Nanobody variants against a SiaC family protein

The site on this target, a SiaC family regulatory phosphoprotein domain-containing protein from Bacteroidota, posed a mixed chemical problem. Its largely helical surface set nonpolar side chains, which favor burial, beside charged ones, which are costly to take out of water. A series of nanobody variants was ranked against it, each trial being compared with the incumbent, the best design up to that point. Every gain, loss and tie was a computational estimate, and the structures too were computed rather than measured.

Target sequence: MKSYSVNGTLVSPAVDFNIETRVLEISGYSRPENVRDFYFPLIQWLDDLNVFLVNNRSLNVSIEPFTFKFKFIYFNSSSAKFIYDIIIMLNNFQKDGFPMKIYWYYDADDDELREAGEELSDMANVPFFYVESKRE

Starting nanobody: QVQLVESGGGLVQPGGSLRLSCAASGFTISDYWMTWVRQAPGKGPEWIAVIFTYESINRTDSTKGRFTISRDNAKNTLYLQMTSLKPEDTALYYCAKVGLMDGSKKYRGPGTQVTVSS

The two are predicted to dock like this:
């Protein structure tokens, strides 16, 4: 199973899914022209990771947790649907016995971003750790 | 003025079915994410289902597919179809309009009581 990365643009997030460190991160702006084309590979990669972990369960004596970090600056409603789907997939990792810690980053003066995370967490019934970022 | 009014609750036997309705006025429900939430006595709110704006229906709910969210845009009405009801489904059920990052306000209705007799 290989790590996955995508450079960010003015309209699409940066992605850094690192299998060696078990840190999965998406950051930046999300308003891509084709939201499905951007998010489907991420969803497929996460599904492949789950399949890989299940198929190799007997080879792993200790299950170390994954960390998923949402570091958005902004996302539109079409992106939000796929973000919600990702959150559901991360919860399914836990149901399959693979610990997943979910972090939602927000700037201290961005109440809308914090509240959006709370809404997604509540709708999905999946708890987040909230991390306040300092603004420069 | 925005209003959400739920109906269709009541007393039902275990294993039974109900369809809840949420009539919306003052806004168009197809323009927003809409949800059903329940709250049992002495417990916190539990989000049941969500329906999205771009004509996709999310079947995700905390009740493992026994409940289905839908809408009728012509009637500006949201529905929750509940099947295989259990006593633990007894709660106040309400619909809500989601805000997210669009700057729109959240609204919820007063709710409709569902009681599943033991």
């Amino acid at each position: 199973m290989k790590s996955y990365s995508v450079n960010g643009t003015l309209v699409s997030p940066a992605v850094d899914f690192n299998i060696e460190t078990r840190v999965l991160e998406i950051s930046g702006y999300s308003r891509p022209e084709n939201v499905r084309d951007f998010y489907f590979p991420l969803i497929q990669w996460l599904d492949d990771l789950n399949v890989f972990l299940v198929n190799n369960r007997s080879l792993n004596v200790s299950i170390e947790p994954f960390t998923f970090k949402f570091k958005f600056i902004y996302f539109n409603s079409s992106s939000a649907k796929f973000i919600y789907d990702i959150i559901i997939m991360l919860n399914n990792f836990q149901k399959d016995g693979f610990p997943m810690k979910i972090y939602w980053y927000y700037d201290a003066d961005d109440d809308e971003l914090r509240e959006a995370g709370e809404e997604l967490s509540d709708m999905a019934n999946v708890p987040f750790f909230y991390v306040e970022s300092k603004r420069e | 003025q925005v209003q959400l009014v739920e109906s269709g609750g009541g007393l039902v036997q275990p294993g039974g079915s109900l369809r809840l309705s949420c009539a919306a006025s003052g806004f168009t429900i197809s323009d927003y994410w809409m949800t059903w939430v329940r709250q049992a006595p002495g417990k916190g709110p539990e989000w049941i289902a969500v329906i999205f704006t771009y004509e996709s229906i999310n079947r995700t709910d905390s009740t493992k597919g026994r409940f289905t969210i839908s809408r009728d845009n012509a009637k500006n009405t949201l529905y929750l179809q509940m099947t295989s009801l259990k006593p633990e489904d007894t709660a106040l059920y309400y619909c809500a309009k989601v805000g997210l990052m669009d700057g729109s306000k959240k609204y919820r209705g007063p709710g409709t009581q569902v009681t599943v007799s033991s």

Residues were numbered sequentially along each chain, without an antibody scheme. All replacements were made in the binder.

Trial 1 put leucine in place of Val50, which lay against target Met123 from CDR2, and methionine in place of Gly99, whose CDR3 backbone hydrogen-bonded to target Glu119. The variant was predicted to underperform the incumbent by far. No reliable pose emerged, and either larger side chain may have crowded the interface.

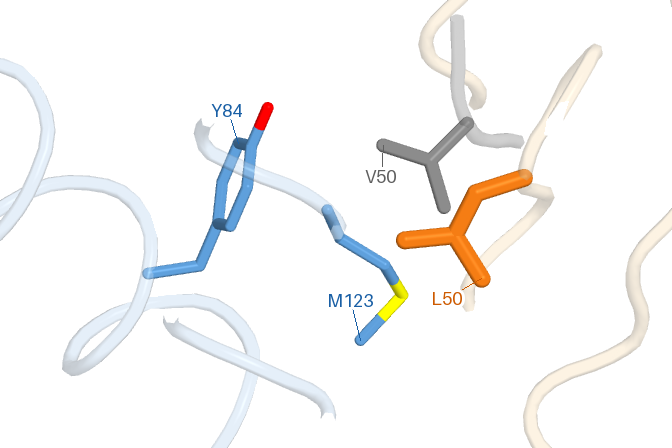
Leucine in place of Val50 near target Tyr84 and Met123, with the old side chain gray, the new one orange and target residues blue. These views use one predicted model apiece and draw its polar contacts as dashes; the text counts only contacts that most of the models share.

Trial 2 put isoleucine in place of Phe52, a CDR2 contact for target Lys81 and Tyr84, and serine in place of Gly103, whose CDR3 backbone bonded to target Glu112. Together they had little effect on predicted binding, and the incumbent stayed. Ile52 lost Tyr84, but Ser103 added a hydrogen bond to Glu112 and binder Glu55 gained a salt bridge to Lys81, perhaps in compensation.

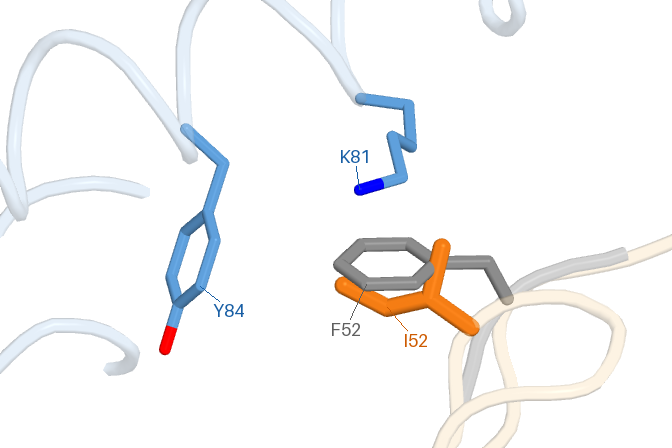
Isoleucine in place of Phe52, with target Lys81 and Tyr84.

Trial 3 paired isoleucine in place of Phe52 with serine in place of Asp102, a CDR3 residue that grazed target Ser77 and Glu112. Introducing both was expected to lower binding sharply, and the complex could not be modelled with confidence. Since Ile52 had been tolerated beside Ser103, suspicion fell on losing Asp102, though its faint contacts offered no explanation.

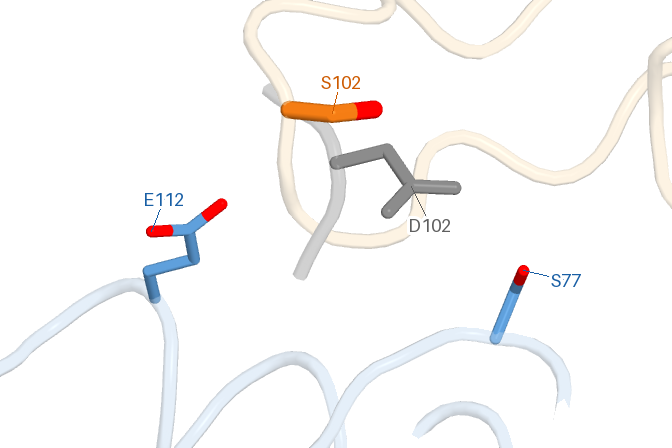
Serine in place of Asp102, laid onto the incumbent's pose, with target Ser77 and Glu112.

Trial 4 put methionine in place of both Thr35, in CDR1, and Val50, each of which touched target Met123. The computed effect on binding was strongly negative. No dependable pose resulted, possibly because two long side chains did not fit around the target's own methionine.

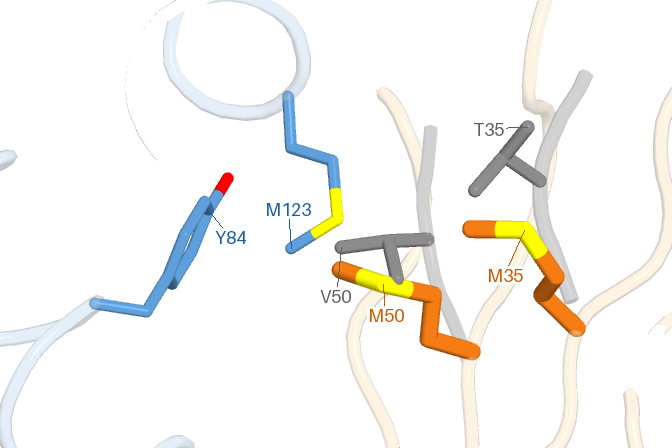
Methionine in place of Thr35 and Val50, with target Tyr84 and Met123.

Trial 5 put phenylalanine in place of Trp33 and serine in place of Met101. The CDR1 tryptophan had covered target Ala80, Lys81, Leu120 and Met123, while the CDR3 methionine had nestled among target Tyr74, Phe75, Glu112, Leu113 and Ala116. The pair was predicted to be highly detrimental and left the pose uncertain. Both replacements removed nonpolar surface, a plausible cause.

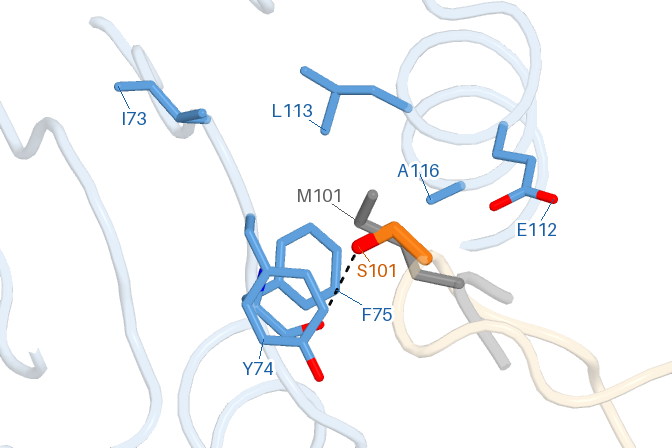
Serine in place of Met101, with target Tyr74, Phe75, Glu112, Leu113 and Ala116.

Trial 6 put tyrosine in place of Met101, in that same pocket, and asparagine in place of Lys106, the CDR3 salt-bridge partner of target Glu119. The modelled complex seemed far more loosely bound and had no trustworthy geometry. A rigid ring may have fitted poorly, or the lost charge may have mattered.

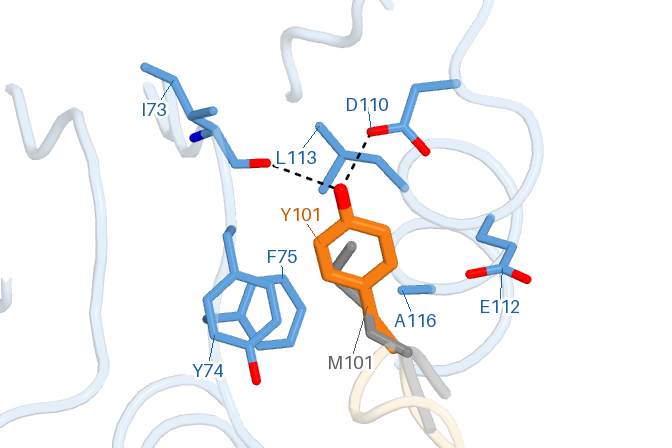
Tyrosine in place of Met101, with target Tyr74, Phe75, Glu112, Leu113 and Ala116.

Trial 7 put serine in place of Asn58, which rested on target Tyr84 from CDR2, and arginine in place of Lys106, beside target Glu119. The variant was predicted to outbind the incumbent and succeeded it. Ser58 made no steady contact, but binder Trp33 reached Tyr84, and Arg106 formed salt bridges with target Glu118, Glu119 and Asp122. Its broad guanidinium group probably suited these clustered carboxylates, although neither replacement was tested alone.

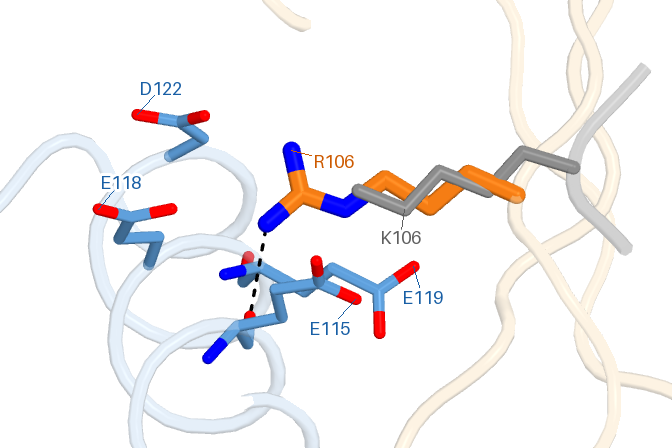
Arginine in place of Lys106, with target Glu115, Glu118, Glu119 and Asp122.

Trial 8 put serine in place of both Gly99, the backbone partner of target Glu119, and Met101, which filled the pocket by target Phe75. These severely impaired predicted binding, and no credible pose was found. A small polar side chain was presumably a poor substitute for methionine there.

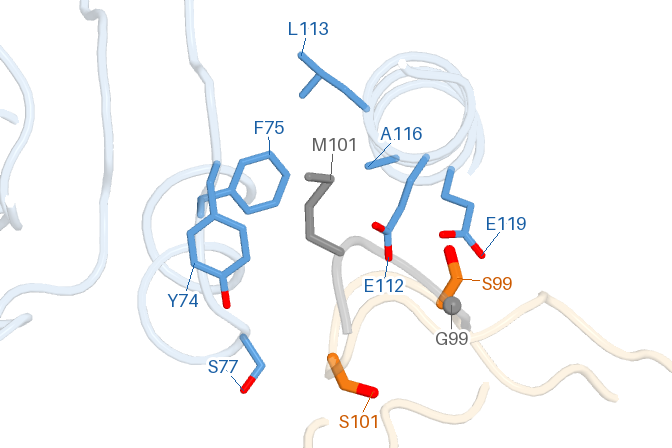
Serine in place of Gly99 and Met101, laid onto the incumbent's pose, with target Tyr74, Phe75, Leu113 and Glu119.

Trial 9 put tyrosine in place of Phe52, valine in place of Leu100 and lysine in place of Arg106. Phe52 had touched target Lys81 and Tyr84, and Arg106 the acidic cluster. Leu100, in CDR3, had leaned on target Leu120 and bonded through its backbone to target Glu119. Introducing all three was expected to lower binding greatly. Without a reliable pose, the cause could not be assigned.

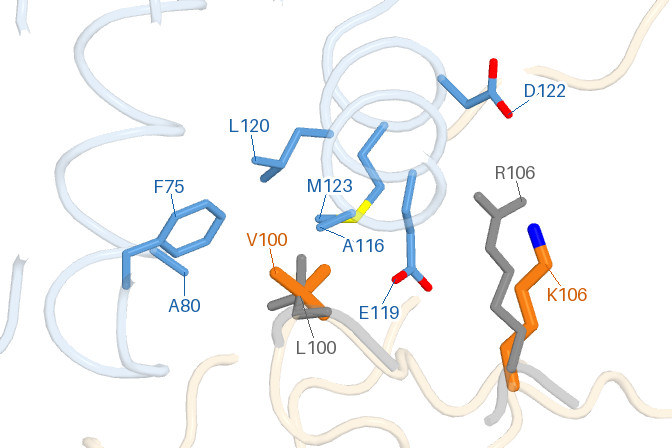
Valine in place of Leu100 and lysine in place of Arg106, with target Glu119, Leu120, Asp122 and Met123.

Trial 10 put glutamate in place of Tyr54, a CDR2 residue that brushed target Lys81, along with serine in place of Gly99 and lysine in place of Arg106, both partners of target Glu119. The computed effect on binding was positive, and this became the incumbent. Glu54 held no steady contact, Ser99 only grazed Glu119, Lys106 paired with target Glu115, and binder Trp33 lost target Tyr84. These contacts did not explain the gain.

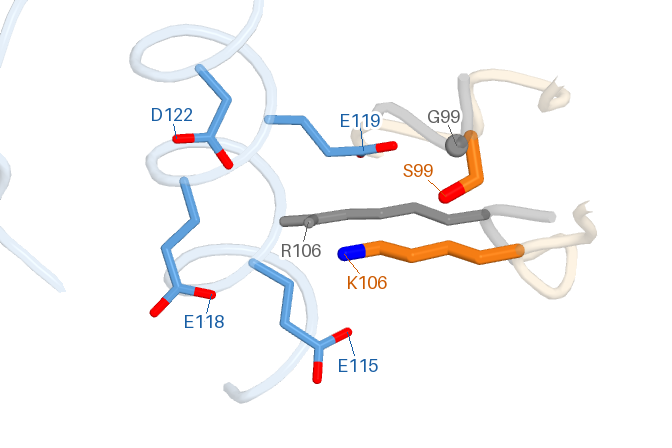
Serine in place of Gly99 and lysine in place of Arg106, with target Glu115, Glu118, Glu119 and Asp122.

Trial 11 put leucine in place of Phe52, the ring against target Lys81 and Tyr84, and arginine in place of Lys106, then paired with target Glu115. The combination was predicted to be very detrimental. Leu52 kept only Lys81, Arg106 bridged to target Glu119, and binder Trp33 regained Tyr84. Losing the ring seemed the likelier cause, though trial 2 showed that it could be spared in another setting.

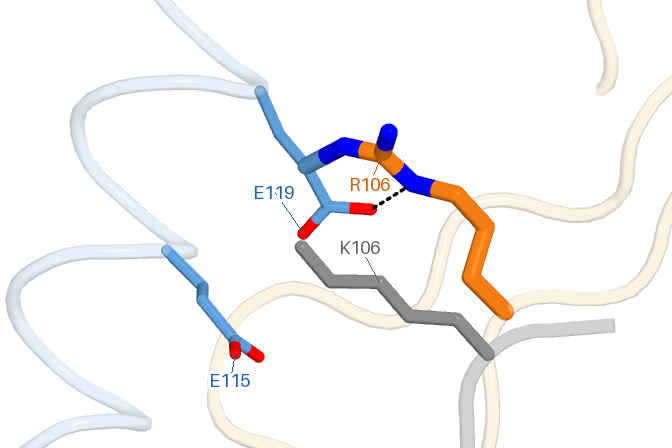
Arginine in place of Lys106, with target Glu115 and Glu119.

Trial 12 combined leucine in place of Phe52 with glutamate in place of Asp102 and isoleucine in place of Gly103. Asp102 had sat near the like charge of target Glu112, to which the Gly103 backbone bonded. The modelled complex seemed much more loosely bound, with no settled pose. The missing ring, charge repulsion or new bulk in the loop could each have contributed.

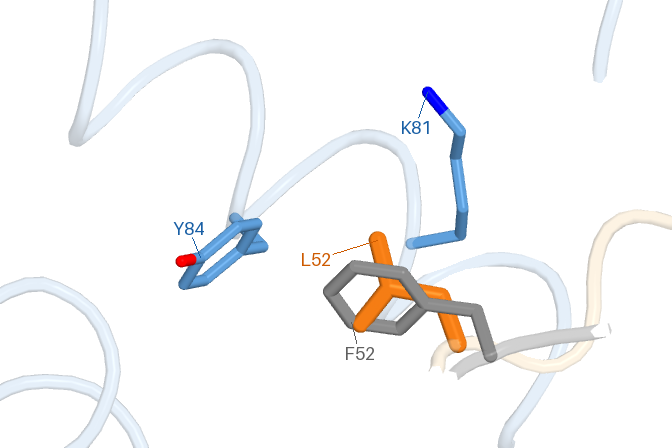
Leucine in place of Phe52, with target Lys81 and Tyr84.

Trial 13 put asparagine in place of Ser58, by then hydrogen-bonded to target Tyr84, and arginine in place of Lys106, the partner of target Glu115. The variant was predicted to outbind the incumbent and was carried forward. Asn58 kept the bond, while Arg106 bridged both target Glu115 and Glu119. Binder Trp33 regained Tyr84 and binder Ser99 made a backbone bond to Glu119, though Met101 lost target Ala116. The wider polar network may have helped.

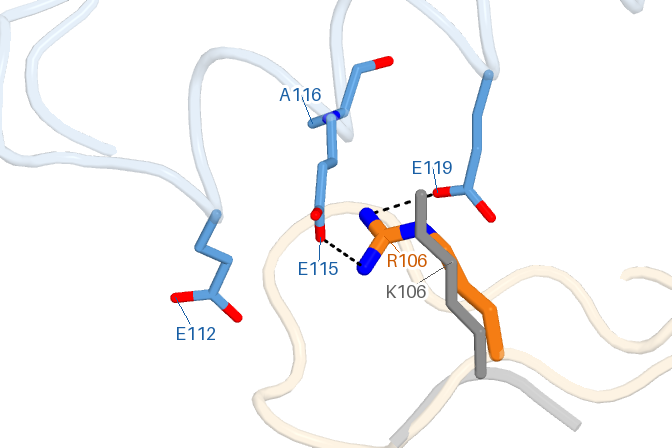
Arginine in place of Lys106, with target Glu112, Glu115, Ala116 and Glu119.

Trial 14 put glycine in place of Ser99, bonded to target Glu119, and arginine in place of Ser104, a CDR3 residue without a steady partner. They left predicted binding about the same and were not kept. Gly99 preserved the backbone bond, and Arg104 merely skimmed target Glu112. Binder Met101 and Asp102 gained target Ala116 and Tyr74 respectively, perhaps offsetting the loss of Leu100's packing and Arg106's salt bridge at Glu119.

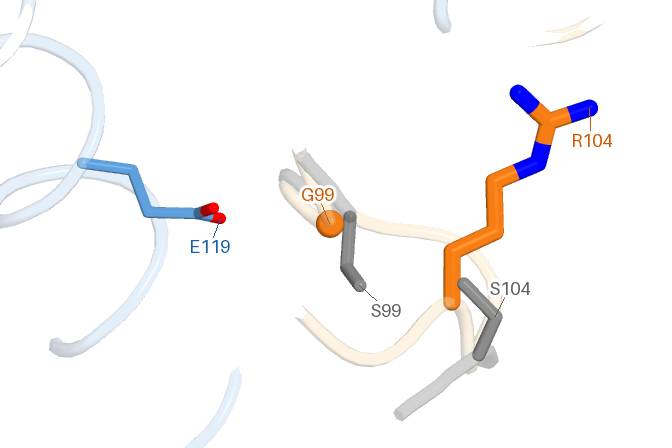
Glycine in place of Ser99 and arginine in place of Ser104, with target Glu119.

Trial 15 put arginine in place of Ser56, in CDR2, and glycine in place of Asp102. The old residues had lightly touched target Lys81 and Glu112 respectively. Introducing the pair was expected to lower binding steeply, and no convincing pose remained. Arginine may have repelled Lys81, or glycine may have loosened CDR3.

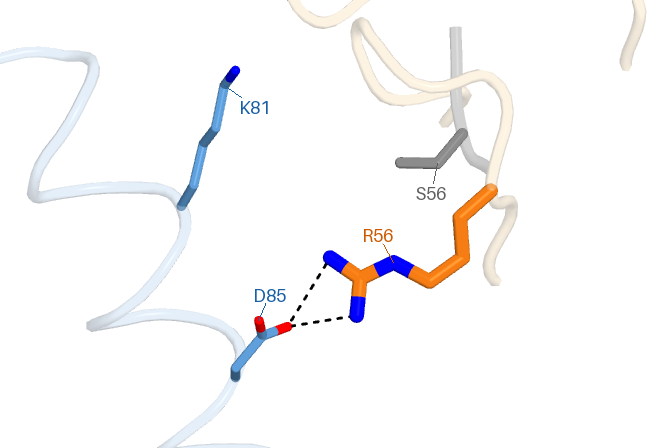
Arginine in place of Ser56, with target Lys81 and Asp85.

Trial 16 put serine in place of both Val98, a CDR3 contact for target Met123, and Met101, in the pocket by target Phe75. The computed effect on binding was negative. Ser98 hydrogen-bonded to target Glu119 and the Ser101 backbone to target Ser77, but binder Leu100 and Gly103 lost their backbone bonds, and Trp33 lost target Leu120. The new polar contacts apparently did not repay these losses and the missing nonpolar packing.

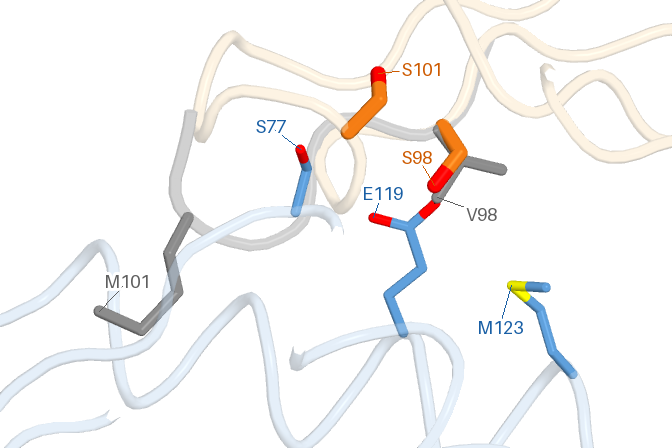
Serine in place of Val98 and Met101, with the incumbent laid onto the new pose, near target Ser77, Glu119 and Met123.

Trial 17 put tyrosine in place of both Val98, against target Met123, and Arg106, which bridged target Glu115 and Glu119. The modelled complex seemed far more loosely bound, and its arrangement was unresolved. Crowding at Met123 and loss of the positive charge were both plausible reasons.

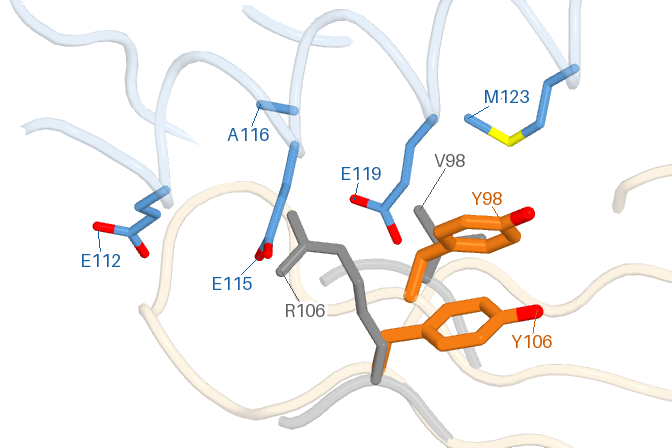
Tyrosine in place of Val98 and Arg106, laid onto the incumbent's pose, with target Glu115, Glu119 and Met123.

The best design was that of trial 13, which had a confidently modelled interface and was predicted to bind far better than the start. It carried glutamate in place of Tyr54, serine in place of Gly99 and arginine in place of Lys106.

Final nanobody: QVQLVESGGGLVQPGGSLRLSCAASGFTISDYWMTWVRQAPGKGPEWIAVIFTEESINRTDSTKGRFTISRDNAKNTLYLQMTSLKPEDTALYYCAKVSLMDGSKRYRGPGTQVTVSS

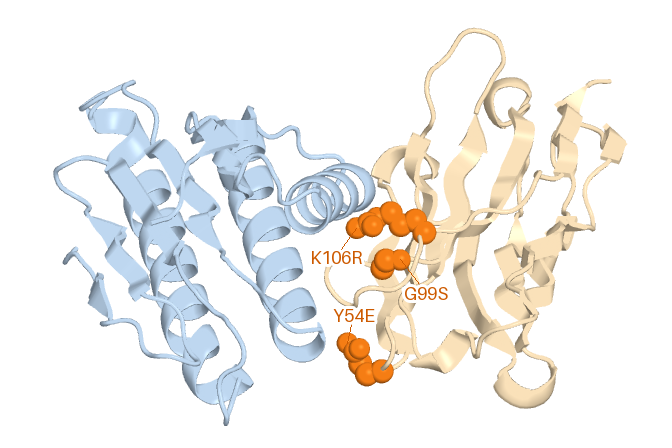
The final complex, with the target pale blue, the binder pale orange and side chains that differ from the start as orange spheres.

The predictions favored a nonpolar core in which binder Trp33, Thr35, Trp47, Val50 and Val98 surrounded target Met123, with Leu100 on target Leu120 and a flexible methionine at 101 beside target Tyr74, Phe75 and Leu113. Binder Phe52 and Asn58 suited target Tyr84. Along the acidic helix, they favored backbone hydrogen bonds from binder positions 99, 100 and 103, small residues at 99 and 103, and a positive charge at 106, where arginine and lysine each appeared in improved variants. They disfavored combinations that added bulk at 35, 50 or 98, replaced Met101 or Asp102, or removed the charge at 106, and most that replaced Phe52. Because replacements always came in groups, each preference at a single position remained an inference.